# Designing a nanobody against Rad50

The target is the DNA repair protein Rad50 from Aliarcobacter, possibly a single domain of it.

Target sequence: MITIQMKLKDIIEKIMIPKSKAFLNELDEMIKNHSSSEDDLEAKKDMEYFLEELQTILKAIDNNQINDKEAEEIYEKINFMLEMHENIHLDN

Starting nanobody, numbered sequentially along the chain: QVQLQESGGGLVQAGGSLRLSCAVSGIDISSVMNYWYRQAPGKQRELVAIIIIQNLKDYADSAKGRFTISRDNTKNTVYLQMDNLKPEDTAVYYCNAQNLLGEYWGQGTQVTVSS

In silico complex, binder last:
């Protein structure tokens, strides 16, 4: 039986963490090459907090500390973020 | 203890401008997504603007081109700059902060736009 906790763990591990790490690597390259803006430095801090939060949630799932309602709310927030990311694009 | 305090509301003539502030204490605004909502009498609360990270912002259609969400990390404060205000913008405006694990609301600030 697939639980909401299992769906949440899967989207975090297979989508959110890889995407977040890839974005951080892009920001780190811009900083390293002196091509970053102040907004990019702030975005890096935002993403570091987000990655820490994702790891905290994974630990909480593994420790049975997240009930169905809480997992559904987190899952909905993640899907909203993915929809925002897909809808925001460089307008060519 | 996380607290959100809105300020900057008031009465303004149509076509005017206001800047709303949301002072956040008890949590770093880099760790949350920030929202502005509004609710007019007899209407449902609606999203006006969101900042997920510094580089990722969005607006309701009614606000695009007139409102700008921003933040100042040194003051731990979120702003909503509202330009070219219309009577239809009259509402209580609420600051909201969320991360994946929590959600926090301010008490709201009244914006009244007279014709």
């Amino acid at each position: 039986m697939i639980t909401i906790q299992m769906k949440l763990k899967d989207i975090i591990e297979k989508i959110m963490i890889p995407k977040s790490k890839a974005f951080l690597n892009e920001l780190d390259e811009m900083i390293k090459n002196h091509s970053s803006s102040e907004d990019d430095l702030e975005a890096k801090k935002d993403m570091e907090y987000f990655l820490e939060e994702l790891q905290t949630i994974l630990k909480a799932i593994d420790n049975n500390q997240i009930n169905d309602k809480e997992a559904e709310e987190i899952y909905e927030k993640i899907n909203f973020m993915l929809e925002m990311h897909e809808n925001i694009h460089l307008d060519n | 203890q996380v607290q959100l305090q809105e300020s900057g509301g008031g009465l303004v003539q149509a076509g005017g401008s206001l800047r709303l502030s949301c002072a956040v204490s008890g949590i770093d605004i880099s760790s949350v997504m920030n929202y502005w909502y509004r609710q007019a009498p007899g209407k449902q609360r609606e999203l006006v603007a969101i900042i997920i990270i510094q580089n990722l912002k969005d607006y309701a259609d009614s606000a695009k081109g007139r409102f700008t969400i921003s933040r100042d990390n040194t003051k731990n404060t979120v702003y909503l700059q509202m330009d070219n205000l219309k009577p239809e913008d009259t509402a209580v405006y609420y600051c909201n902060a969320q991360n994946l694990l929590g959600e926090y609301w301010g008490q709201g600030t009244q914006v009244t736009v007279s014709s």

All structures and binding outcomes here are computed predictions, with no affinity measurements behind them.

## Contacts across the CDR loops

The first design combined S31D and Q54I. In the starting nanobody, Ser31 of CDR1 rested against target Tyr49, while Gln54 of CDR2 touched target Glu42 and hydrogen-bonded to Asp39 and, through a backbone contact, Asp46. Predicted binding was greatly reduced, and the complex could not be modelled reliably. Adding a negative charge and removing a polar amide may both have suited this acidic surface poorly.

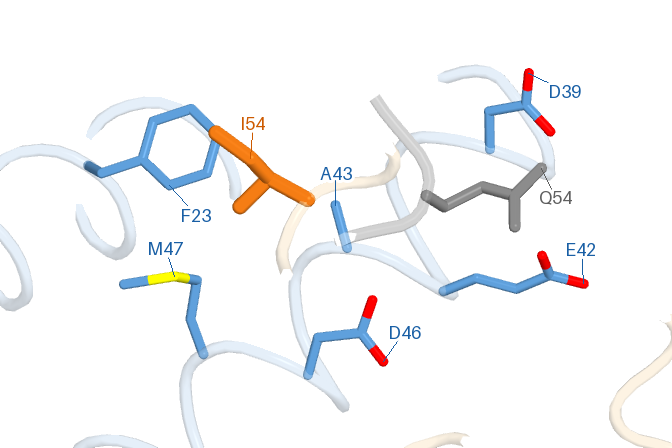
Q54I overlaid on the parent's pose near target Asp39, Glu42 and Asp46, with the old side chain gray, the new one orange and target residues blue. Only one of the repeated predictions is pictured each time, with dashes for its possible hydrogen bonds; the description keeps to bonds found in a majority of the models.

The next design paired M33I with L100I. Binder Met33 lay against target Met81, and Leu100 of CDR3 nestled among target Phe50, Glu53, Ile57, Ile74 and Ile78. The pair was computed to be highly unfavorable, leaving the binding mode uncertain. Both changes kept a hydrophobic side chain, so isoleucine's branch near the backbone may have spoiled the fit at either site.

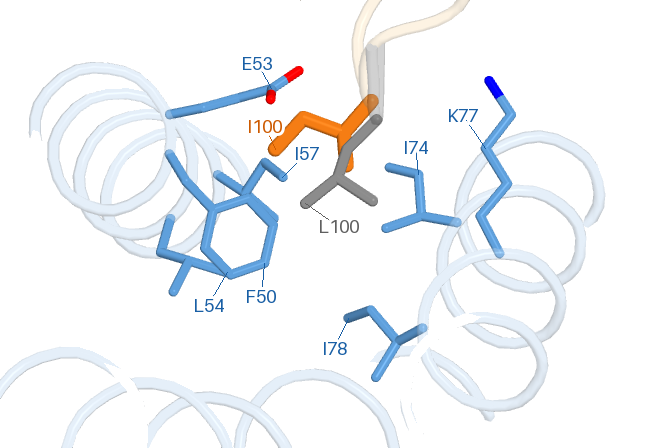
L100I overlaid on the parent's pose among target Phe50, Ile57, Ile74 and Ile78.

I53G and N99S followed. Binder Ile53 packed against target Phe23, Asp46 and Met47, while Asn99 touched target Glu53 and made a backbone hydrogen bond with Lys77. Predicted binding was essentially unchanged, and the parent was retained. Gly53 only grazed target Asp46, but Ser99 kept the Lys77 bond and added one to Glu53. That polar gain may have offset the lost packing.

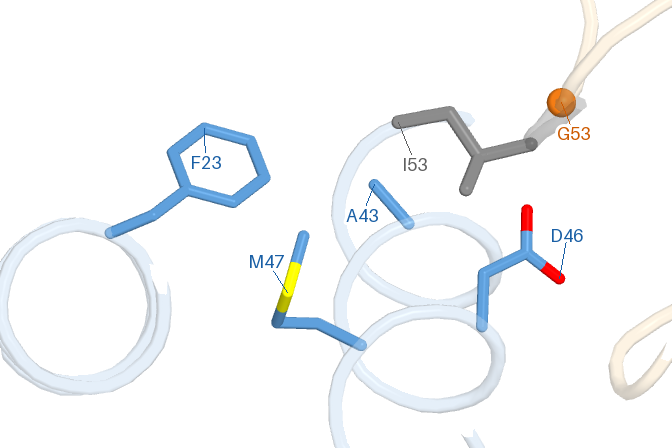
I53G beside target Phe23, Asp46 and Met47.

Another design joined S31Y to Q54I, again replacing the binder's serine at target Tyr49 and its glutamine at target Asp39. It was expected to be a far weaker binder, and no dependable complex emerged. The recurrence of Q54I cast suspicion on that change, although tyrosine might also have crowded position 31.

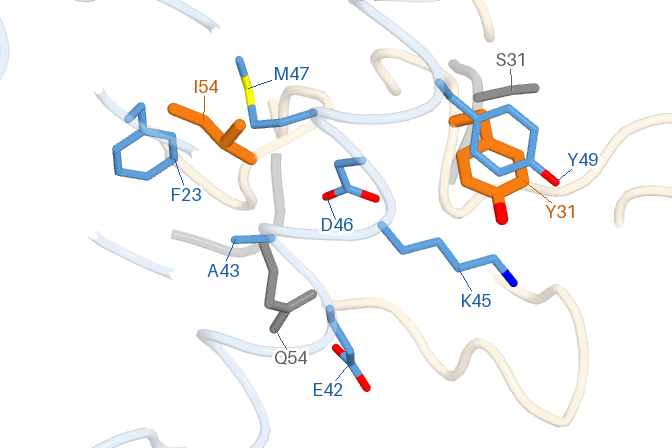
Q54I and S31Y overlaid on the parent's pose near target Glu42, Asp46 and Tyr49.

S30W was then combined with Q54S. Binder Ser30 touched target Lys45 and Tyr49 and hydrogen-bonded to Asp46, close to the acidic partners of binder Gln54. These changes were predicted to destabilize the complex severely, and its geometry was unresolved. Tryptophan may have been too large, or serine too short to replace glutamine.

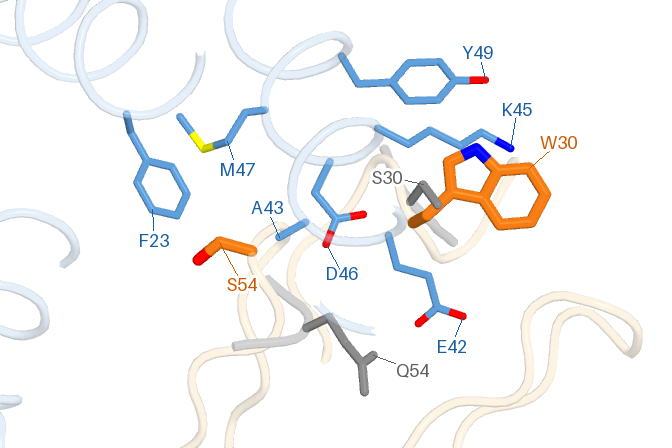
Q54S and S30W overlaid on the parent's pose near target Lys45, Asp46 and Tyr49.

D28G and Q54N shortened that same glutamine and removed binder Asp28, which formed a salt bridge with target Lys45 and a hydrogen bond with Tyr49. Predicted binding was reduced. The nanobody shifted, Gly28 made no lasting contact, and Asn54 hydrogen-bonded to target His85. The new bond apparently did not make up for the contacts lost in the move.

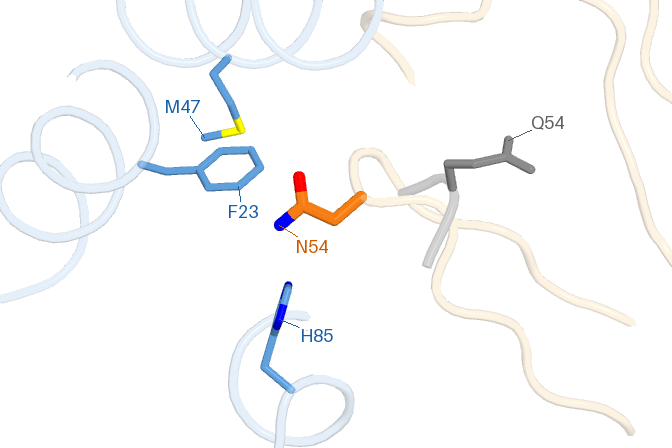
Q54N near target Phe23, Met47 and His85, with the parent overlaid on the new pose.

## The edge of the target's C-terminal helix

L56W and Q98Y introduced aromatic rings where binder Leu56 touched target Ile88 and binder Gln98 brushed target Lys77. The result was computed to be strongly unfavorable, with no trustworthy binding mode. One or both rings may have needed more room than was available.

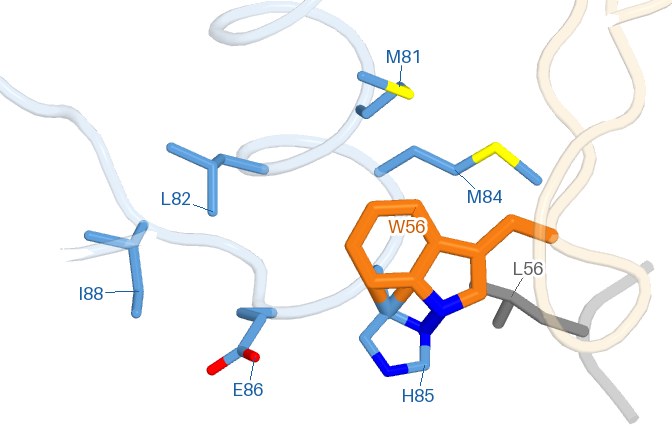
L56W beside target Met84, His85 and Ile88.

M33F alone altered the binder methionine that lay against target Met81. This design was expected to be a weaker binder, and its placement was uncertain. Together with the earlier isoleucine variant, it suggested that a flexible, unbranched side chain fitted here better than a rigid ring or a branched chain.

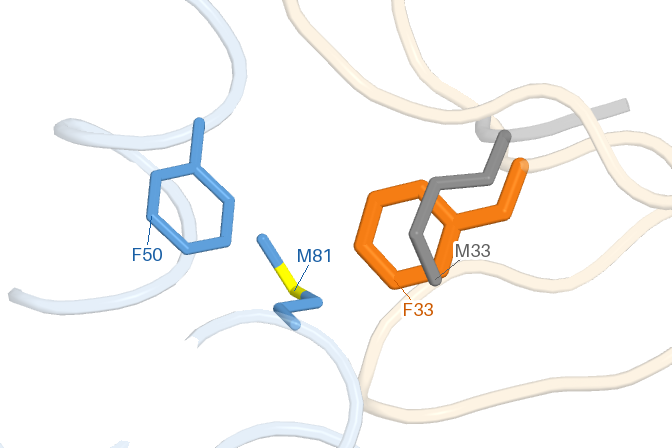
M33F beside target Phe50 and Met81.

S31R and Y35R replaced binder residues that packed against target Tyr49 and Phe80, respectively. Predicted binding fell sharply, and the model did not settle on a credible complex. Although the target was acidic overall, these partners were aromatic, and long charged side chains may have fitted them poorly.

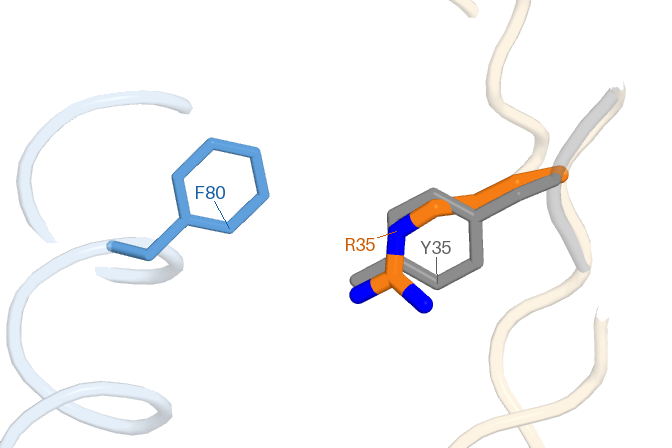
Y35R overlaid on the parent's pose beside target Phe80.

## The surface around target Glu53

L101K changed a CDR3 leucine that packed against target Glu53 and Ile57 and made a backbone hydrogen bond with Glu53. On its own, it was predicted to destabilize the complex greatly, leaving no reliable contacts to inspect. A positive charge near target glutamates was evidently insufficient, perhaps because lysine gave up leucine's packing without finding a good partner.

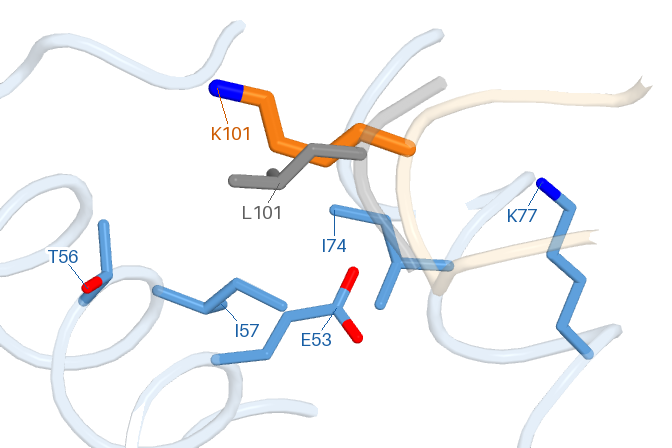
L101K near target Glu53, Ile57 and Lys77.

I53L and L101N changed that leucine again, along with the binder isoleucine at target Phe23, Asp46 and Met47. The design was expected to bind far more weakly, and its orientation was undetermined. A short, polar asparagine would probably cover target Ile57 poorly, though the reshaped side chain at position 53 could also have contributed.

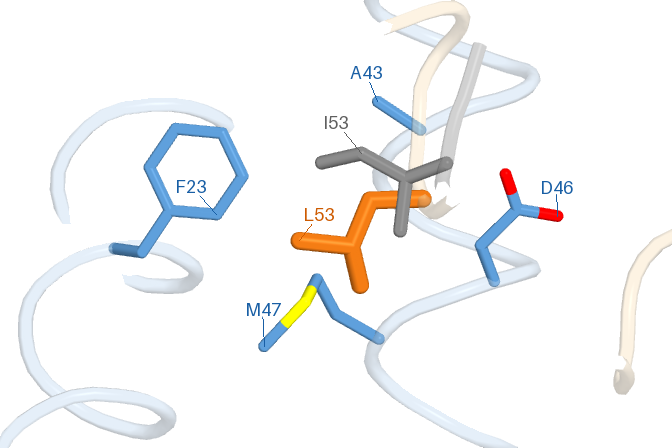
I53L overlaid on the parent's pose near target Phe23, Asp46 and Met47.

S30W returned with N99E, replacing the binder serine bonded to target Asp46 and the asparagine beside target Glu53. The combination was computed to be very unfavorable and gave no convincing complex. Glu99 might have been repelled by target Glu53, but tryptophan's bulk was an equally plausible cause.

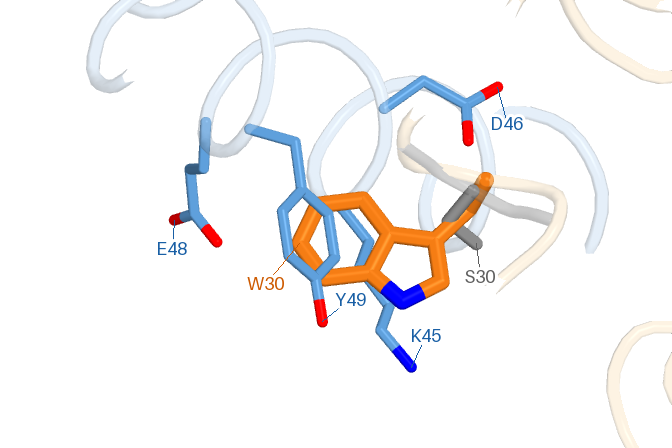
S30W overlaid on the parent's pose near target Lys45, Asp46 and Tyr49.

## CDR2 and the target's helices and tail

D58K reversed the charge of a binder aspartate that touched target Met84 and Ile88. Predicted binding was improved, and this design became the parent. Lys58 lay against target Met84 and Asp91. Binder Ile53 moved from target Phe23 toward Phe50 and Met81, while Gln54 gave up its bond to Asp39 and touched Phe23. Lys58 showed no salt bridge, so the benefit may have come from a better general charge match with the acidic tail, or from the repacking.

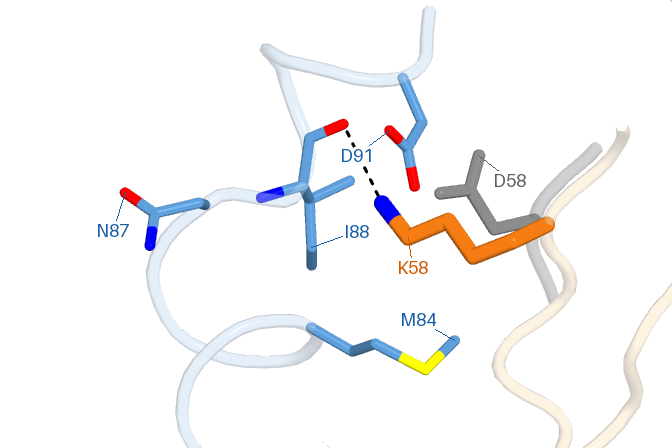
D58K near target Met84, Ile88 and Asp91.

I53V trimmed the binder isoleucine that now touched target Asp46, Met47, Phe50, Met81 and His85. The change was computed to be unfavorable. Val53 made only glancing contact with target Asp46 and Met81, probably leaving the hydrophobic patch underfilled. Glycine had been tolerated here, but in a different parent and alongside N99S.

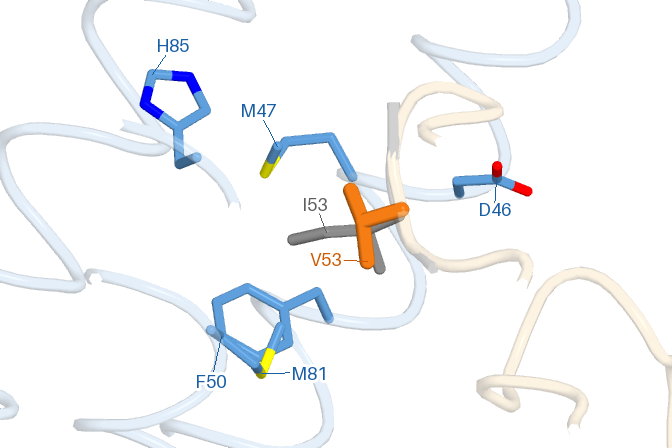
I53V near target Asp46, Met47, Phe50 and Met81.

## CDR1 and CDR3 along the central helix

S31N and L101P replaced the binder serine at target Tyr49 and the leucine at target Glu53 and Ile57. Predicted binding was much reduced, with no well-defined complex. Proline lacks an amide hydrogen and restricts the backbone, so it may have disrupted the bond to target Glu53, although the effect of Asn31 could not be separated.

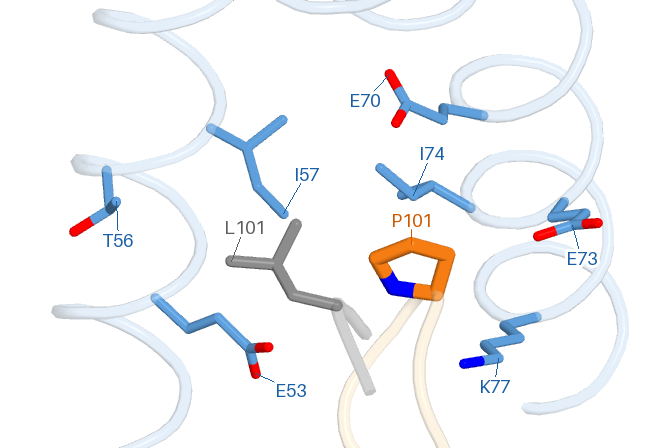
L101P overlaid on the parent's pose near target Glu53 and Ile57.

D28I and L101R altered the same leucine and the binder aspartate that bonded to target Lys45 and Tyr49. Together they were predicted to stabilize the complex, and both were carried forward. Ile28 packed against target Tyr49. Arg101 preserved the Glu53 backbone bond and the Ile57 contact while forming a salt bridge with target Glu70. Arginine's longer reach and broad charged group may have supplied what lysine could not, but the parent differed and D28I may have shared the credit.

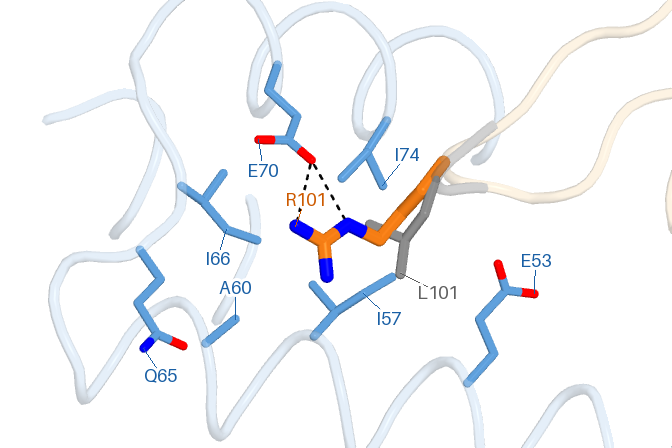
L101R near target Glu53, Ile57 and Glu70.

S30H and N99T came next. In this parent, binder Ser30 hydrogen-bonded to target Asp46, and Asn99 touched target Glu53 and shared a backbone bond with Lys77. The design was expected to be a stronger binder and became the parent. His30 leaned on target Tyr49, and Thr99 kept the Lys77 bond. Elsewhere, binder Val32 reached target Met81 and Arg71 regained a salt bridge with Asp46. These gains seemingly outweighed the loss of the bond from binder Arg101 to target Glu53 and the approach of binder Asp72 to the like-charged target Glu42.

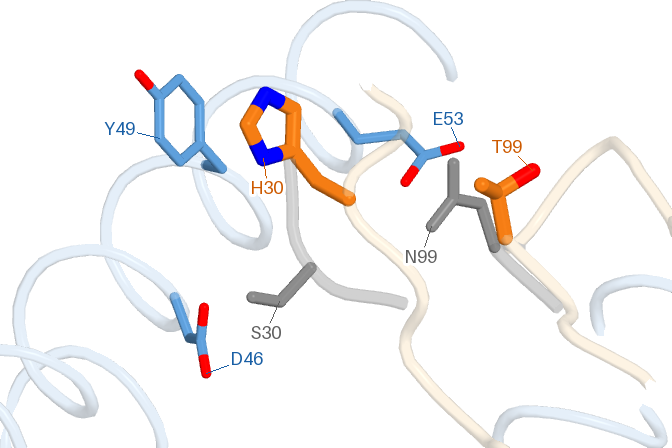
N99T and S30H near target Asp46, Tyr49 and Glu53.

## Beside target Lys77 and Phe80

I50V and G102S changed a CDR2 isoleucine resting on target Phe80 and a CDR3 glycine with a backbone bond to target Lys77. Predicted binding was improved, and both changes were kept. Val50 touched target Phe80 and Met84, while Ser102 retained the Lys77 bond. Binder Thr99 and Arg101 now hydrogen-bonded to target Glu53, and binder Tyr59 made a backbone bond with target Asp91. The smaller valine may have allowed closer seating, or serine may have steadied CDR3.

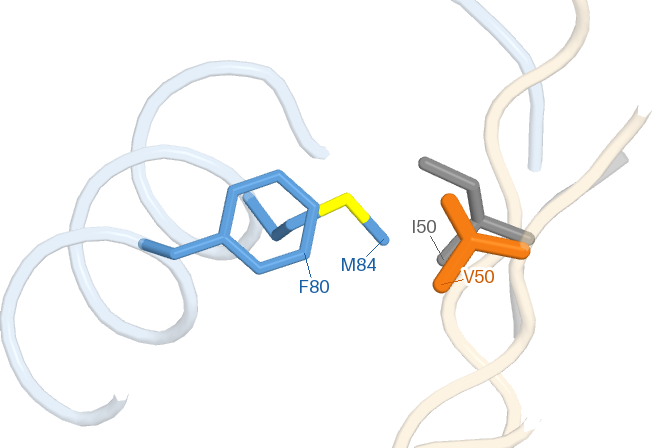
I50V beside target Phe80 and Met84.

## The resulting interface

This last design was the best overall, carrying D28I, S30H, I50V, D58K, N99T, L101R and G102S. Its interface was modelled with confidence, and its predicted binding was greatly improved over the start.

Final sequence: QVQLQESGGGLVQAGGSLRLSCAVSGIIIHSVMNYWYRQAPGKQRELVAVIIIQNLKKYADSAKGRFTISRDNTKNTVYLQMDNLKPEDTAVYYCNAQTLRSEYWGQGTQVTVSS

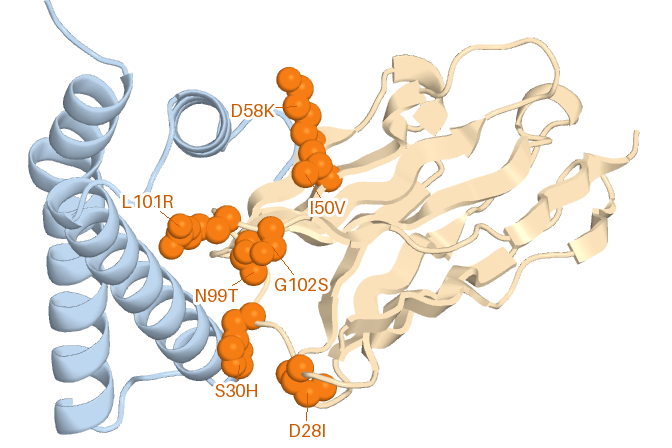
The final complex, with the target pale blue, the binder pale orange and the changed side chains as orange spheres.

The predictions favored a closely fitted hydrophobic center. Binder Val32, Met33, Val50, Ile52 and Ile53 covered target Met47, Phe50, Phe80, Met81 and Met84, while binder Leu100 packed against target Phe50, Leu54 and Ile57. Shape appeared to matter, since methionine was preferred to phenylalanine at position 33 and isoleucine to valine at 53.

Around that center, the predictions favored polar and basic partners. CDR3 hydrogen-bonded to target Glu53 and Lys77, largely through backbone contacts, with small hydroxyl side chains at 99 and 102. Binder Arg101 and Arg71 paired with target Glu70 and Asp46, Gln54 bonded to target His85, and His30 rested on target Tyr49. Lysine was preferred to aspartate at binder position 58, although it was not among the final contacts.

The predictions argued against lysine at 101 and, less directly because the changes came in pairs, against proline or asparagine there, tryptophan at 30 or 56, added acidic residues, and replacement of Ser31, Gln54 or Leu100. Positive charge seemed most useful where it lay near an acidic target residue and left the neighboring packing intact.